Our starting design is a 77-residue minibinder that lays two helices against its target, a pyridoxamine 5'-phosphate oxidase family protein from an Anaerolineae bacterium.

The target's sequence: MTSAPHEPRRTRPDIPKEYGIPDDETDMVERGWVVEQLTSARHYWLITSYPDGRPHTVPSWGSWIDNRLYFSGGDMTRHAKNLLVNPTMIAHLESGDRVVIVYGRAERANDLPPDLLARIEADYAVKYGAGEGAQFALIPEKVLAWTTYPNTPTRFLFD

The starting binder's sequence: SSSSKKERAQQMQMLEKRRKKLKEIIERIEKLIEELDDDDEEDKERKEELEEALKKLKEALHETEQEMMDVAAMDRQ

Folding the sequences together gives this model.
């Protein structure tokens, strides 16, 4: 990637008022916390769609760098096959209490700049020791995150 | 025991592969840093990013080498 990623807009999520999410920005999750969670995670739960629209989920190795999730998926895996037909996906972290959910679209991670490739390989080596690395990049469109419900739910929009 | 000795041999083999992989990536990143222009603002940012990755790799390498020494010490006892 030859240009800096756009800063996302930080807002409250669009959830019915009955759920008690505040209108103000006082307790919203900070971007830095979200980046730390995504960077330090060892597993990313991927949600993709079969060609007929049914959901598929699987955990994967990955690396969050420069507002992209680089993640593993050989050509014969179900999630790789799904993404070649419909690139829309979700990736989320392990916790249901301290939550990060990334919505976006996948692309193949081909012909990456040498610096970026080296940083991905470094992260994979540190986290996993071995493996074939990342074959896809999730380009985020929206991130939902919270640490304490209902006061902290926050939406990041990558317009 | 013979079971424990086999486990340690397998562990040592895994650690040697990890050590080699870490060294290869460290060397590649050091070469990338060497090519950067210290007077270029974009290259200064690239250097910071690569140096952060390099720090984590060297920490992992140190831990791996320490673990290899620990496994080797068990075989002498």
């Amino acid at each position: 990637m030859t240009s800096a990623p756009h800063e996302p807009r930080r807002t409250r999520p669009d959830i019915p008022k009955e759920y008690g999410i505040p209108d103000d920005e006082t307790d919203m999750v900070e971007r830095g916390w979200v980046v730390e969670q995504l960077t330090s995670a060892r597993h990313y739960w991927l949600i993709t769609s079969y060609p007929d629209g049914r959901p598929h989920t699987v955990p994967s190795w990955g690396s969050w760098i420069d507002n992209r999730l680089y993640f593993s998926g050989g050509d014969m895996t179900r999630h790789a096959k799904n993404l070649l037909v419909n690139p829309t996906m979700i990736a989320h972290l392990e916790s249901g209490d301290r939550v990060v959910i990334v919505y976006g679209r996948a692309e193949r991670a081909n012909d990456l700049p040498p610096d970026l490739l080296a940083r991905i390989e470094a992260d994979y080596a540190v986290k996993y020791g071995a493996g074939e690395g990342a074959q896809f990049a999730l380009i985020p469109e929206k991130v939902l995150a919270w640490t304490t419900y209902p006061n902290t739910p926050t939406r990041f929009l990558f317009d | 025991s013979s079971s424990s000795k086999k486990e340690r041999a397998q562990q040592m083999q895994m650690l040697e592969k990890r050590r080699k992989k870490l060294k290869e990536i460290i060397e590649r990143i050091e070469k990338l840093i060497e090519e950067l222009d210290d007077d270029d603002e974009e290259d200064k940012e690239r250097k910071e990013e690569l140096e952060e990755a390099l720090k984590k790799l060297k920490e992992a390498l140190h831990e791996t080498e320490q673990e290899m020494m620990d496994v080797a010490a068990m075989d002498r006892q």

The binder sits on a helical stretch of the target, from P114 to V126, with a loop just beyond. Its first helix lines up L22, I25, I29 and L32 along that stretch, while R18 hydrogen-bonds to the target's backbone and R28 pairs with a glutamate. Its second helix contributes L50, L57 and the charged R46 and E49.

Every swap is in the binder; D66 and all residues numbered above 100 are the target's. The structures and binding changes we discuss all come from computation, with nothing measured.

We begin with L32→K and L50→F. L32 rests against the target's P114, and L50 against D115 and R119. The mutant comes out far behind the starting design in the prediction. It has no reliable placement on the target, so there are no new contacts to read. A charge at one packing position or a ring at the other could be responsible.

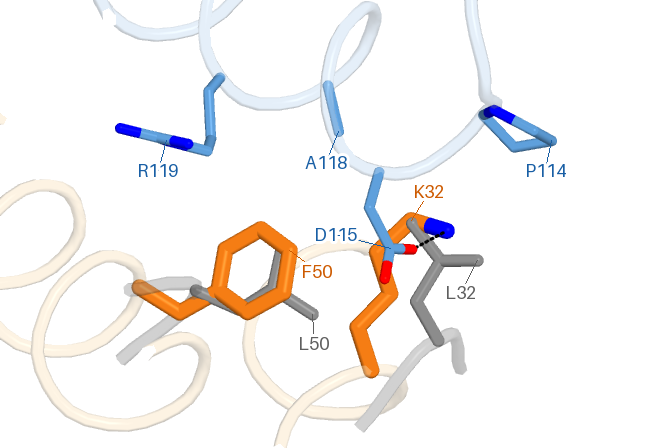
L32→K and L50→F near P114, D115, A118 and R119, with old side chains in gray, new ones in orange and target residues in blue. These views use one predicted model apiece and draw its polar contacts as dashes; some don't hold up in repeat predictions, and the text doesn't count them.

Next come I29→L, at the residue touching A118, and L57→F, at the one covering A122 and V126. Predicted affinity falls steeply, and the binder's position becomes uncertain. Both swaps keep a hydrophobic side chain, which suggests that shape matters too against these small target residues.

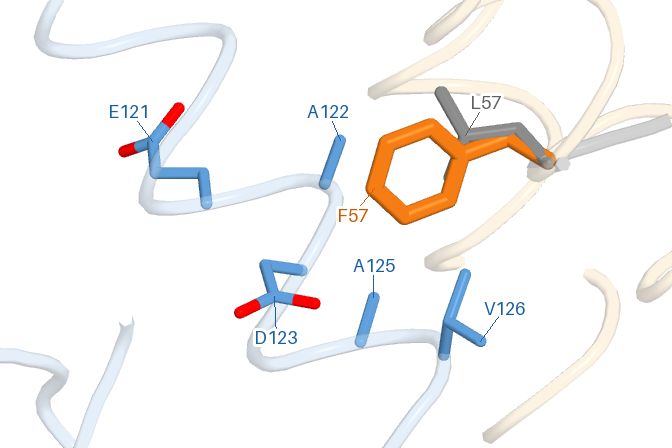
L57→F laid onto the earlier design's pose, beside the target's E121, A122, A125 and V126.

Now take L22→A, L32→I and L50→F together, replacing the leucines that meet A125, P114 and the D115–R119 pair, respectively. This mutant scores far below the starting design. I32 shifts to D115 and F50 keeps the leucine's partners, but A22 makes no lasting contact. R18 gains G129 while losing its bond to A125, I29 leaves A118, and E49 stops packing against R119. Shortening position 22 may leave a gap, though the other swaps could contribute.

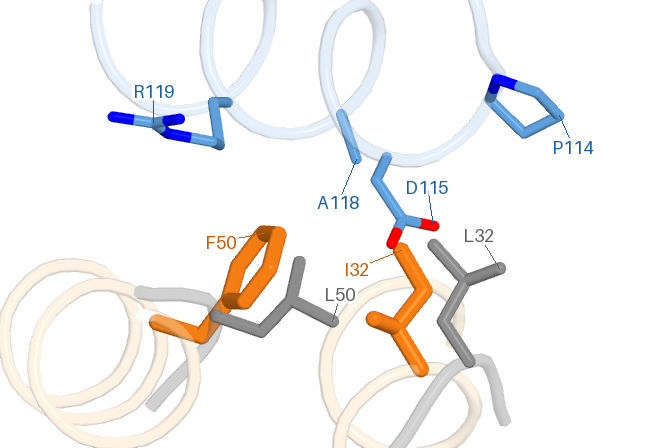
L50→F and L32→I, shown with the target's P114, D115, A118 and R119.

R28→Y and E49→Q remove charges. R28 forms a salt bridge with E121; E49 lies against R119 and pairs with it, but also sits near the like-charged D66. Predicted affinity is essentially unchanged. Y28 settles on A118, and Q49 keeps the packing on R119, now with a hydrogen bond. These salt bridges appear replaceable when other contacts stand in.

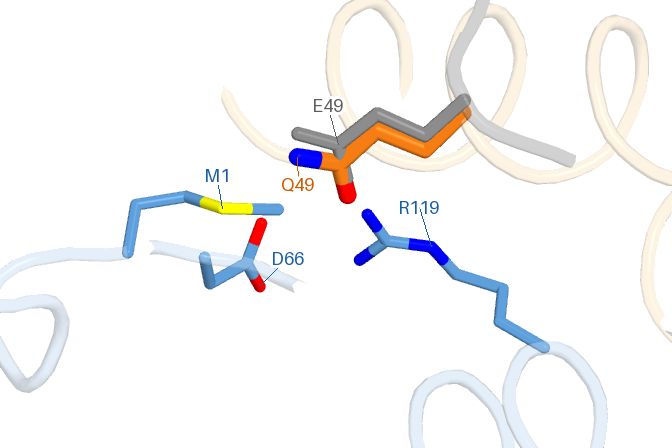
E49→Q with the target's D66 and R119.

The following mutant combines E49→D, shortening that partner of R119, with A53→I, enlarging a residue that only grazes R119 and A122. It is predicted to weaken binding severely, and no dependable pose emerges. Perhaps there is too little room for a branched side chain at 53, but this pair alone cannot tell us.

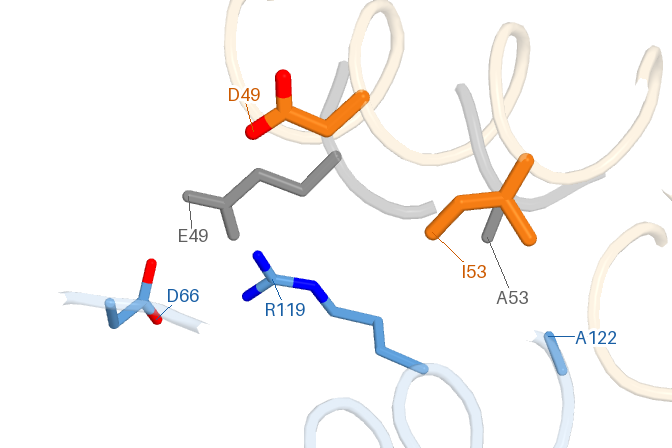
E49→D and A53→I among the target's D66, R119 and A122.

What about K21→E with A53→E? K21 has no regular partner on the target, and A53 has only that glancing contact. The mutant lands far behind in the prediction, again without a settled pose. A glutamate at 53 could crowd the interface as isoleucine might, and one at 21 could be repelled by the target's E121.

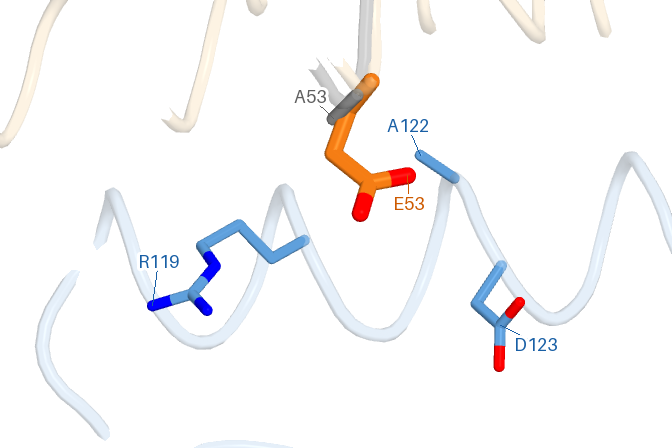
A53→E beside the target's R119, A122 and D123.

In R18→F with E49→R, we replace the arginine that hydrogen-bonds to the backbone of A125 and V126, and reverse the charge facing R119. The prediction puts this mutant about level with the starting design. F18 packs against A125 and G129. R49 still leans on R119, now charge against like charge, but gains a salt bridge to D66. Gains and losses plausibly cancel, with the target offering position 49 a partner of either sign.

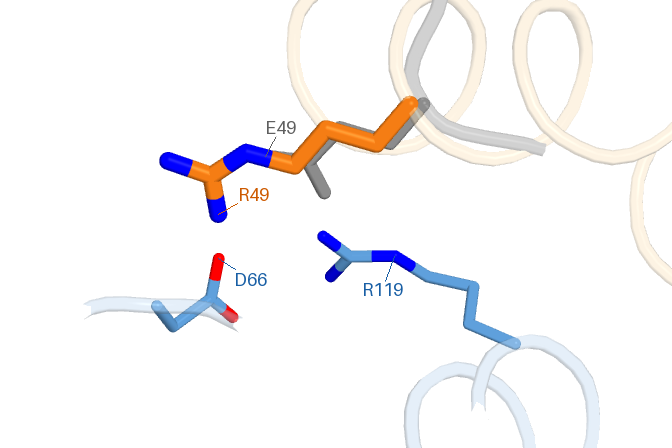
E49→R with the target's D66 and R119.

R18→K and R28→K keep the positive charges at the backbone contact and at the E121 salt bridge. Predicted affinity rises, so both swaps go forward in the best design so far. K18 retains the hydrogen bond to V126 and packs against G129, K28 still pairs with E121, and A60 now reaches V126. The slimmer lysines may let the helices seat more closely, though we cannot divide the credit.

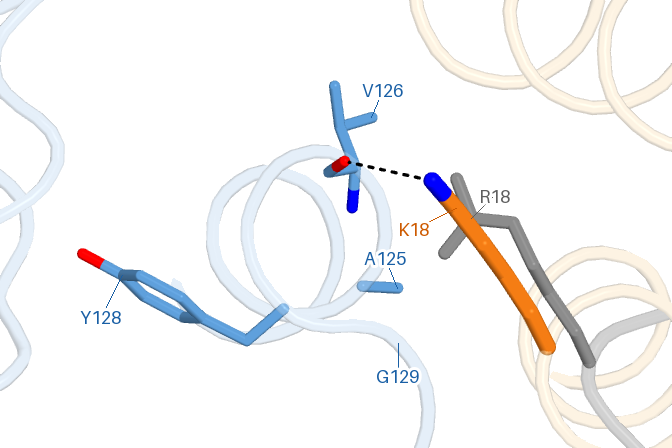
R18→K near the target's A125, V126, Y128 and G129.

On that background we make L22→K and L50→Q. Here L22 covers A125 and V126, and L50 still meets D115 and R119. The mutant scores far below the best design so far. K22 holds only A125; Q50 stays on D115 and hydrogen-bonds to its backbone, but lets go of R119. I29 also comes off A118. The new bond apparently cannot repay the lost hydrophobic packing.

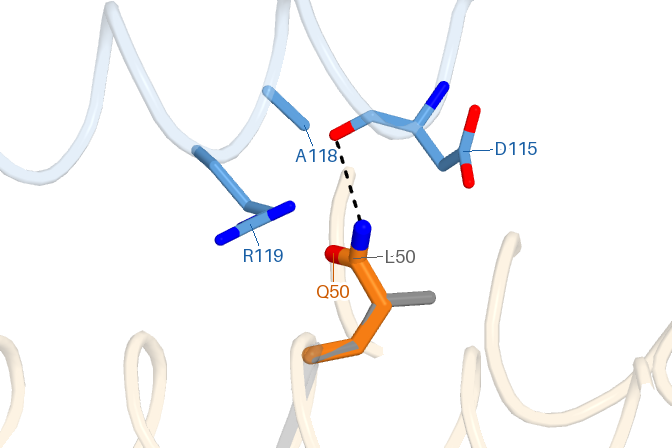
L50→Q with the target's D115, A118 and R119.

Then we have K21→R and L32→I. K21 now just brushes A125, G129 and A130, while L32 sits on P114. The pair is predicted to strengthen binding, and we keep both swaps. R21 forms a salt bridge with E121 and packs against A130, and I32 moves over to D115. Arginine's reach, linking the target's helix and loop, is an attractive explanation, but isoleucine may help too. Its success here also points toward A22 or F50 as the trouble in the earlier triple mutant.

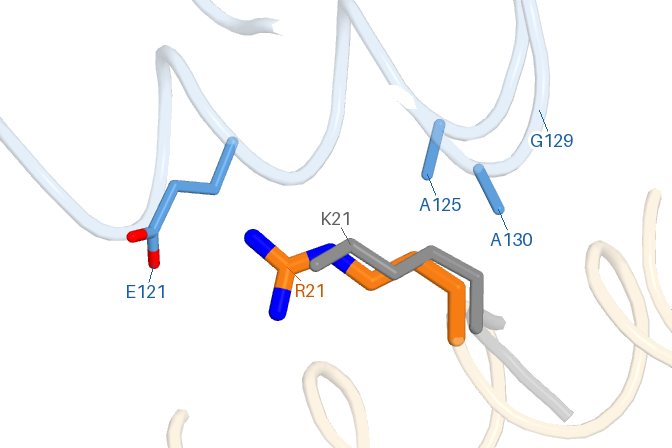
K21→R among the target's E121, A125, G129 and A130.

Consider K17→M with L57→N. K17 hardly reaches A130, whereas L57 is packed against A122. Predicted affinity falls far below that of the best design so far, and the model cannot place the binder with confidence. Asparagine is the likelier cause, since it puts a short, polar side chain opposite an alanine's methyl group.

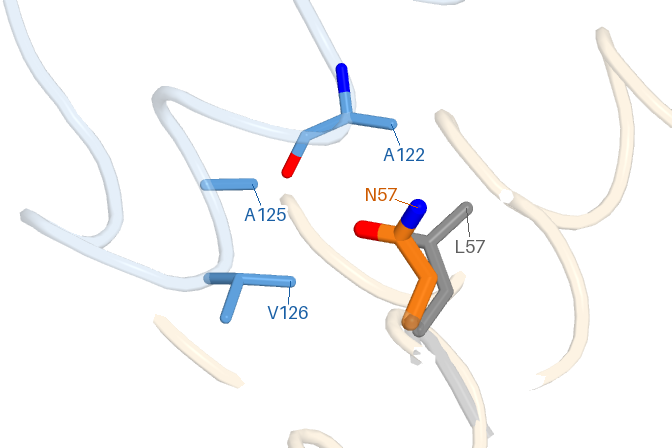
L57→N laid onto the earlier design's pose, beside the target's A122, A125 and V126.

K18→M and K28→T replace the lysine that bonds to V126 and touches G129, and the lysine that pairs with E121. This mutant comes out well behind in the prediction, by a wide margin. M18 keeps only G129, and T28 scarcely reaches A118. Elsewhere, R21 loses A130, L22 loses A125 and A60 loses V126. Phenylalanine and tyrosine were tolerated at these positions earlier, so the likely problem is giving up the polar contacts without enough packing in return.

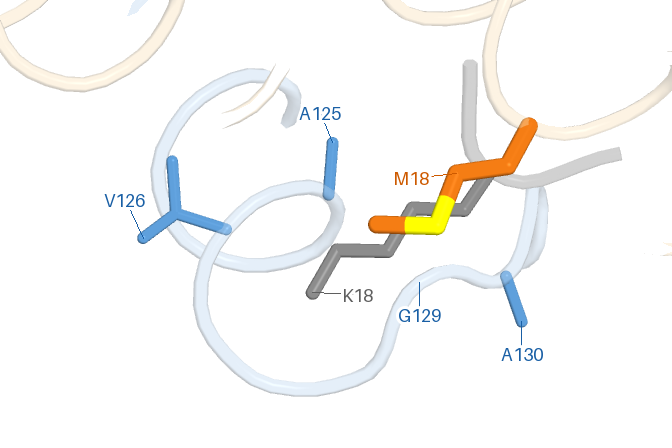
K18→M near the target's A125, V126, G129 and A130.

Another mutant pairs K18→I, at that same backbone contact, with I25→N, at the residue lying across E121 and A122. It is predicted to weaken binding greatly. I18 touches G129 with no hydrogen bond, and N25 only skims the target's helix. R21 picks up G131 but loses its salt bridge, while I29 and I32 leave their partners. Losing a central hydrophobic residue may loosen the whole first helix, although position 18 could share the blame.

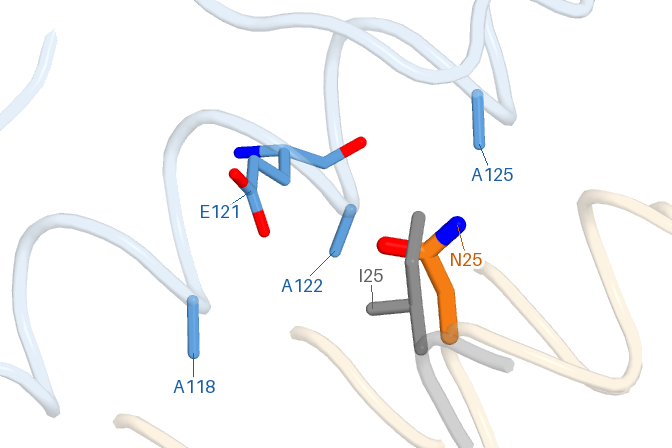
I25→N facing the target's A118, E121, A122 and A125.

Now K18→M comes with L57→I, changing the partner of V126 and G129 along with the partner of A122. The result scores far below the best design so far. M18 makes only faint contact with G129. I57 touches both A122 and V126, yet R21, I29 and A60 each lose packing. The missing hydrogen bond or isoleucine's branching close to the backbone may unsettle the fit; an added contact evidently guarantees little.

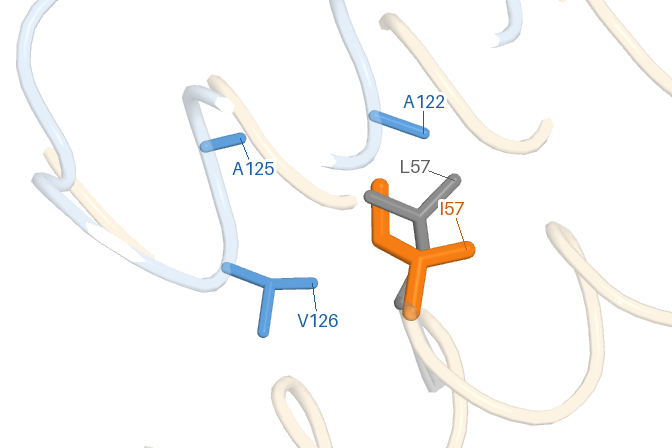
L57→I with the target's A122, A125 and V126.

K28→R and E49→D alter the salt bridges to E121 and R119 while preserving their charges. Predicted affinity holds roughly steady, and neither swap is kept. Both bridges survive, and D49 still packs against R119, which probably explains the tie. With aspartate tolerated here, A53→I becomes the stronger suspect in their earlier pairing.

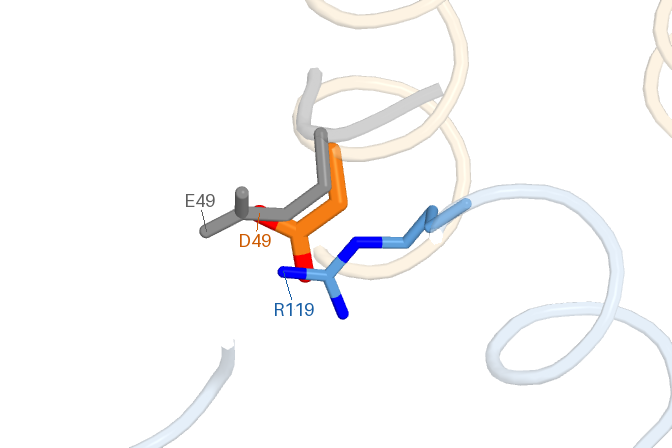
E49→D beside the target's R119.

We turn to I25→S, L57→F and A60→Y. I25 lies on E121 and A122, L57 on A122, and A60 on V126. The prediction leaves this mutant far behind, with no trustworthy pose. Shrinking a residue on one helix while adding rings to the other probably spoils the surface that matches the target, though no single swap is isolated.

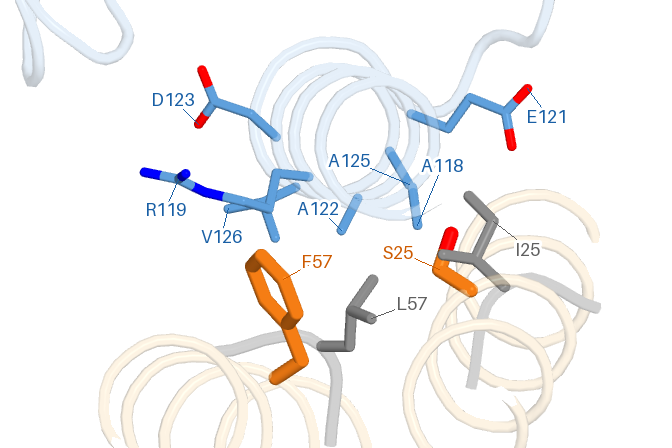
L57→F and I25→S along the target's helix, including A118, E121, A122, A125 and V126.

Here are E41→A, R46→K and E49→L. E41 has no consistent contact with the target; R46 packs against D115 and E49 against R119, each with a salt bridge. The mutant comes out ahead in the prediction, and all three swaps join the best design so far. A41 remains out of contact, while K46 and L49 keep the packing without the bridges. Leucine may suit the hydrocarbon stem of R119, and removing glutamates may ease repulsion from the target's acidic groups. The contacts alone do not establish the cause.

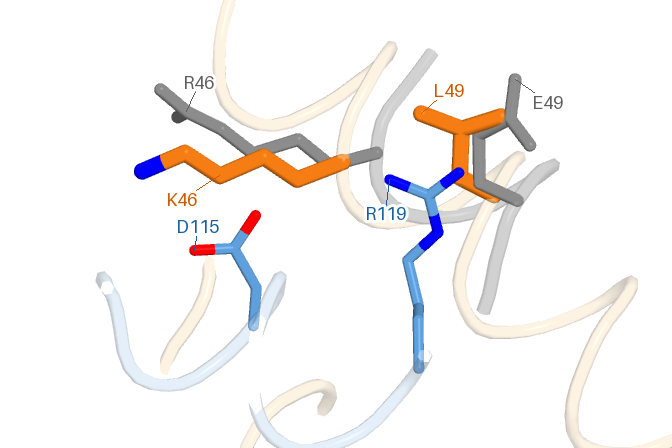
E49→L and R46→K with the target's D115 and R119.

L22→W and L49→Y put aromatic rings in place of the leucine on A125 and V126 and the leucine on R119. Predicted affinity falls sharply, and the binder no longer has a well-defined position. Either ring may simply be too bulky for its place.

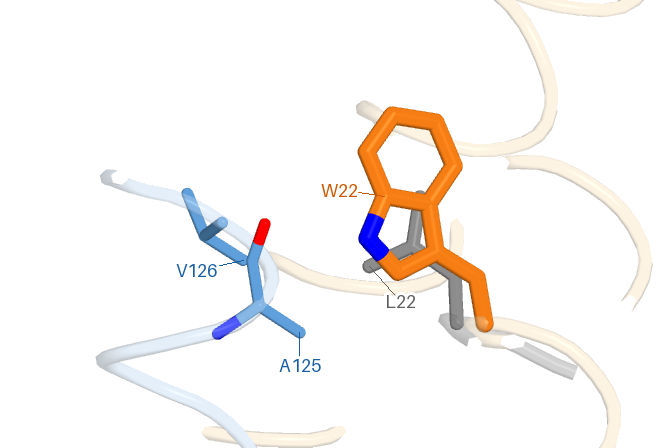
L22→W beside the target's A125 and V126.

With K28→R and L49→F, we again change the partners of E121 and R119. This mutant scores below the best design so far, so neither swap stays. R28 keeps the salt bridge and F49 the packing, but R21 slips off A130. Since K28→R was part of a neutral pair before, the ring at 49 is the more likely cause, perhaps fitting less neatly than leucine.

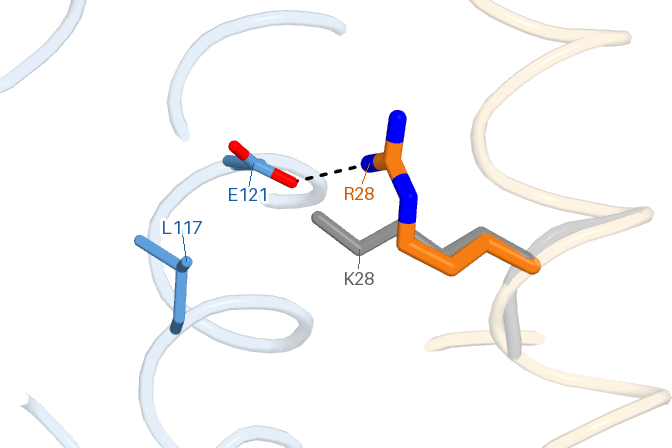
K28→R near the target's L117 and E121.

The best design overall therefore carries R18→K, K21→R, R28→K, L32→I, E41→A, R46→K and E49→L. It scores far above the start in the prediction, with a confidently modelled interface.

Its sequence: SSSSKKERAQQMQMLEKKRKRLKEIIEKIEKIIEELDDDDAEDKEKKELLEEALKKLKEALHETEQEMMDVAAMDRQ

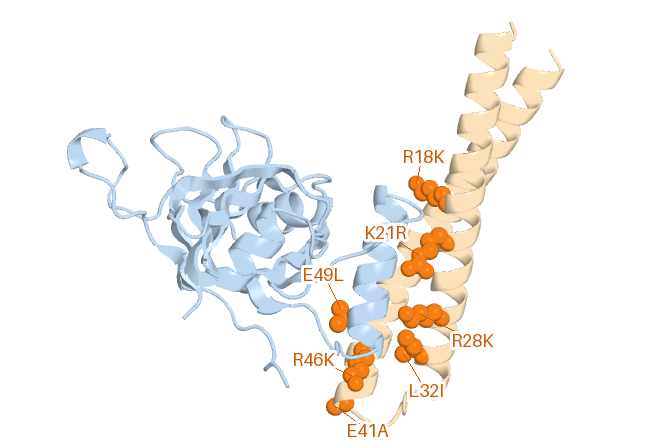
The whole final complex, with the target in pale blue, the binder in pale orange and the side chains that differ from the start as orange spheres.

So what does this target want? The predictions favor a closely fitted core of medium-sized aliphatic side chains: L22 on A125 and V126, I25 on E121 and A122, I29 on A118, L50 on D115 and R119, and L57 on A122. Every mutant that altered this core fell far behind, even with other hydrophobic residues, although each carried more than one swap. The predictions also favor leaving the binder's A53 and A60 small.

Around the core, they favor long, positive side chains on the first helix: K18 at the backbone of V126, R21 spanning E121 and A130, and K28 beside E121. Near D115 and R119, the favored combination is I32, K46 and L49, which pack without salt bridges. Position 49 accepts either charge or a neutral amide, but its aromatic versions appear only in mutants with weaker predicted binding.

The things to avoid, on these predictions, are polar, shortened or aromatic replacements in the core, added bulk at 53 and 60, and swaps at 18 or 28 that surrender a polar contact without supplying packing in its place.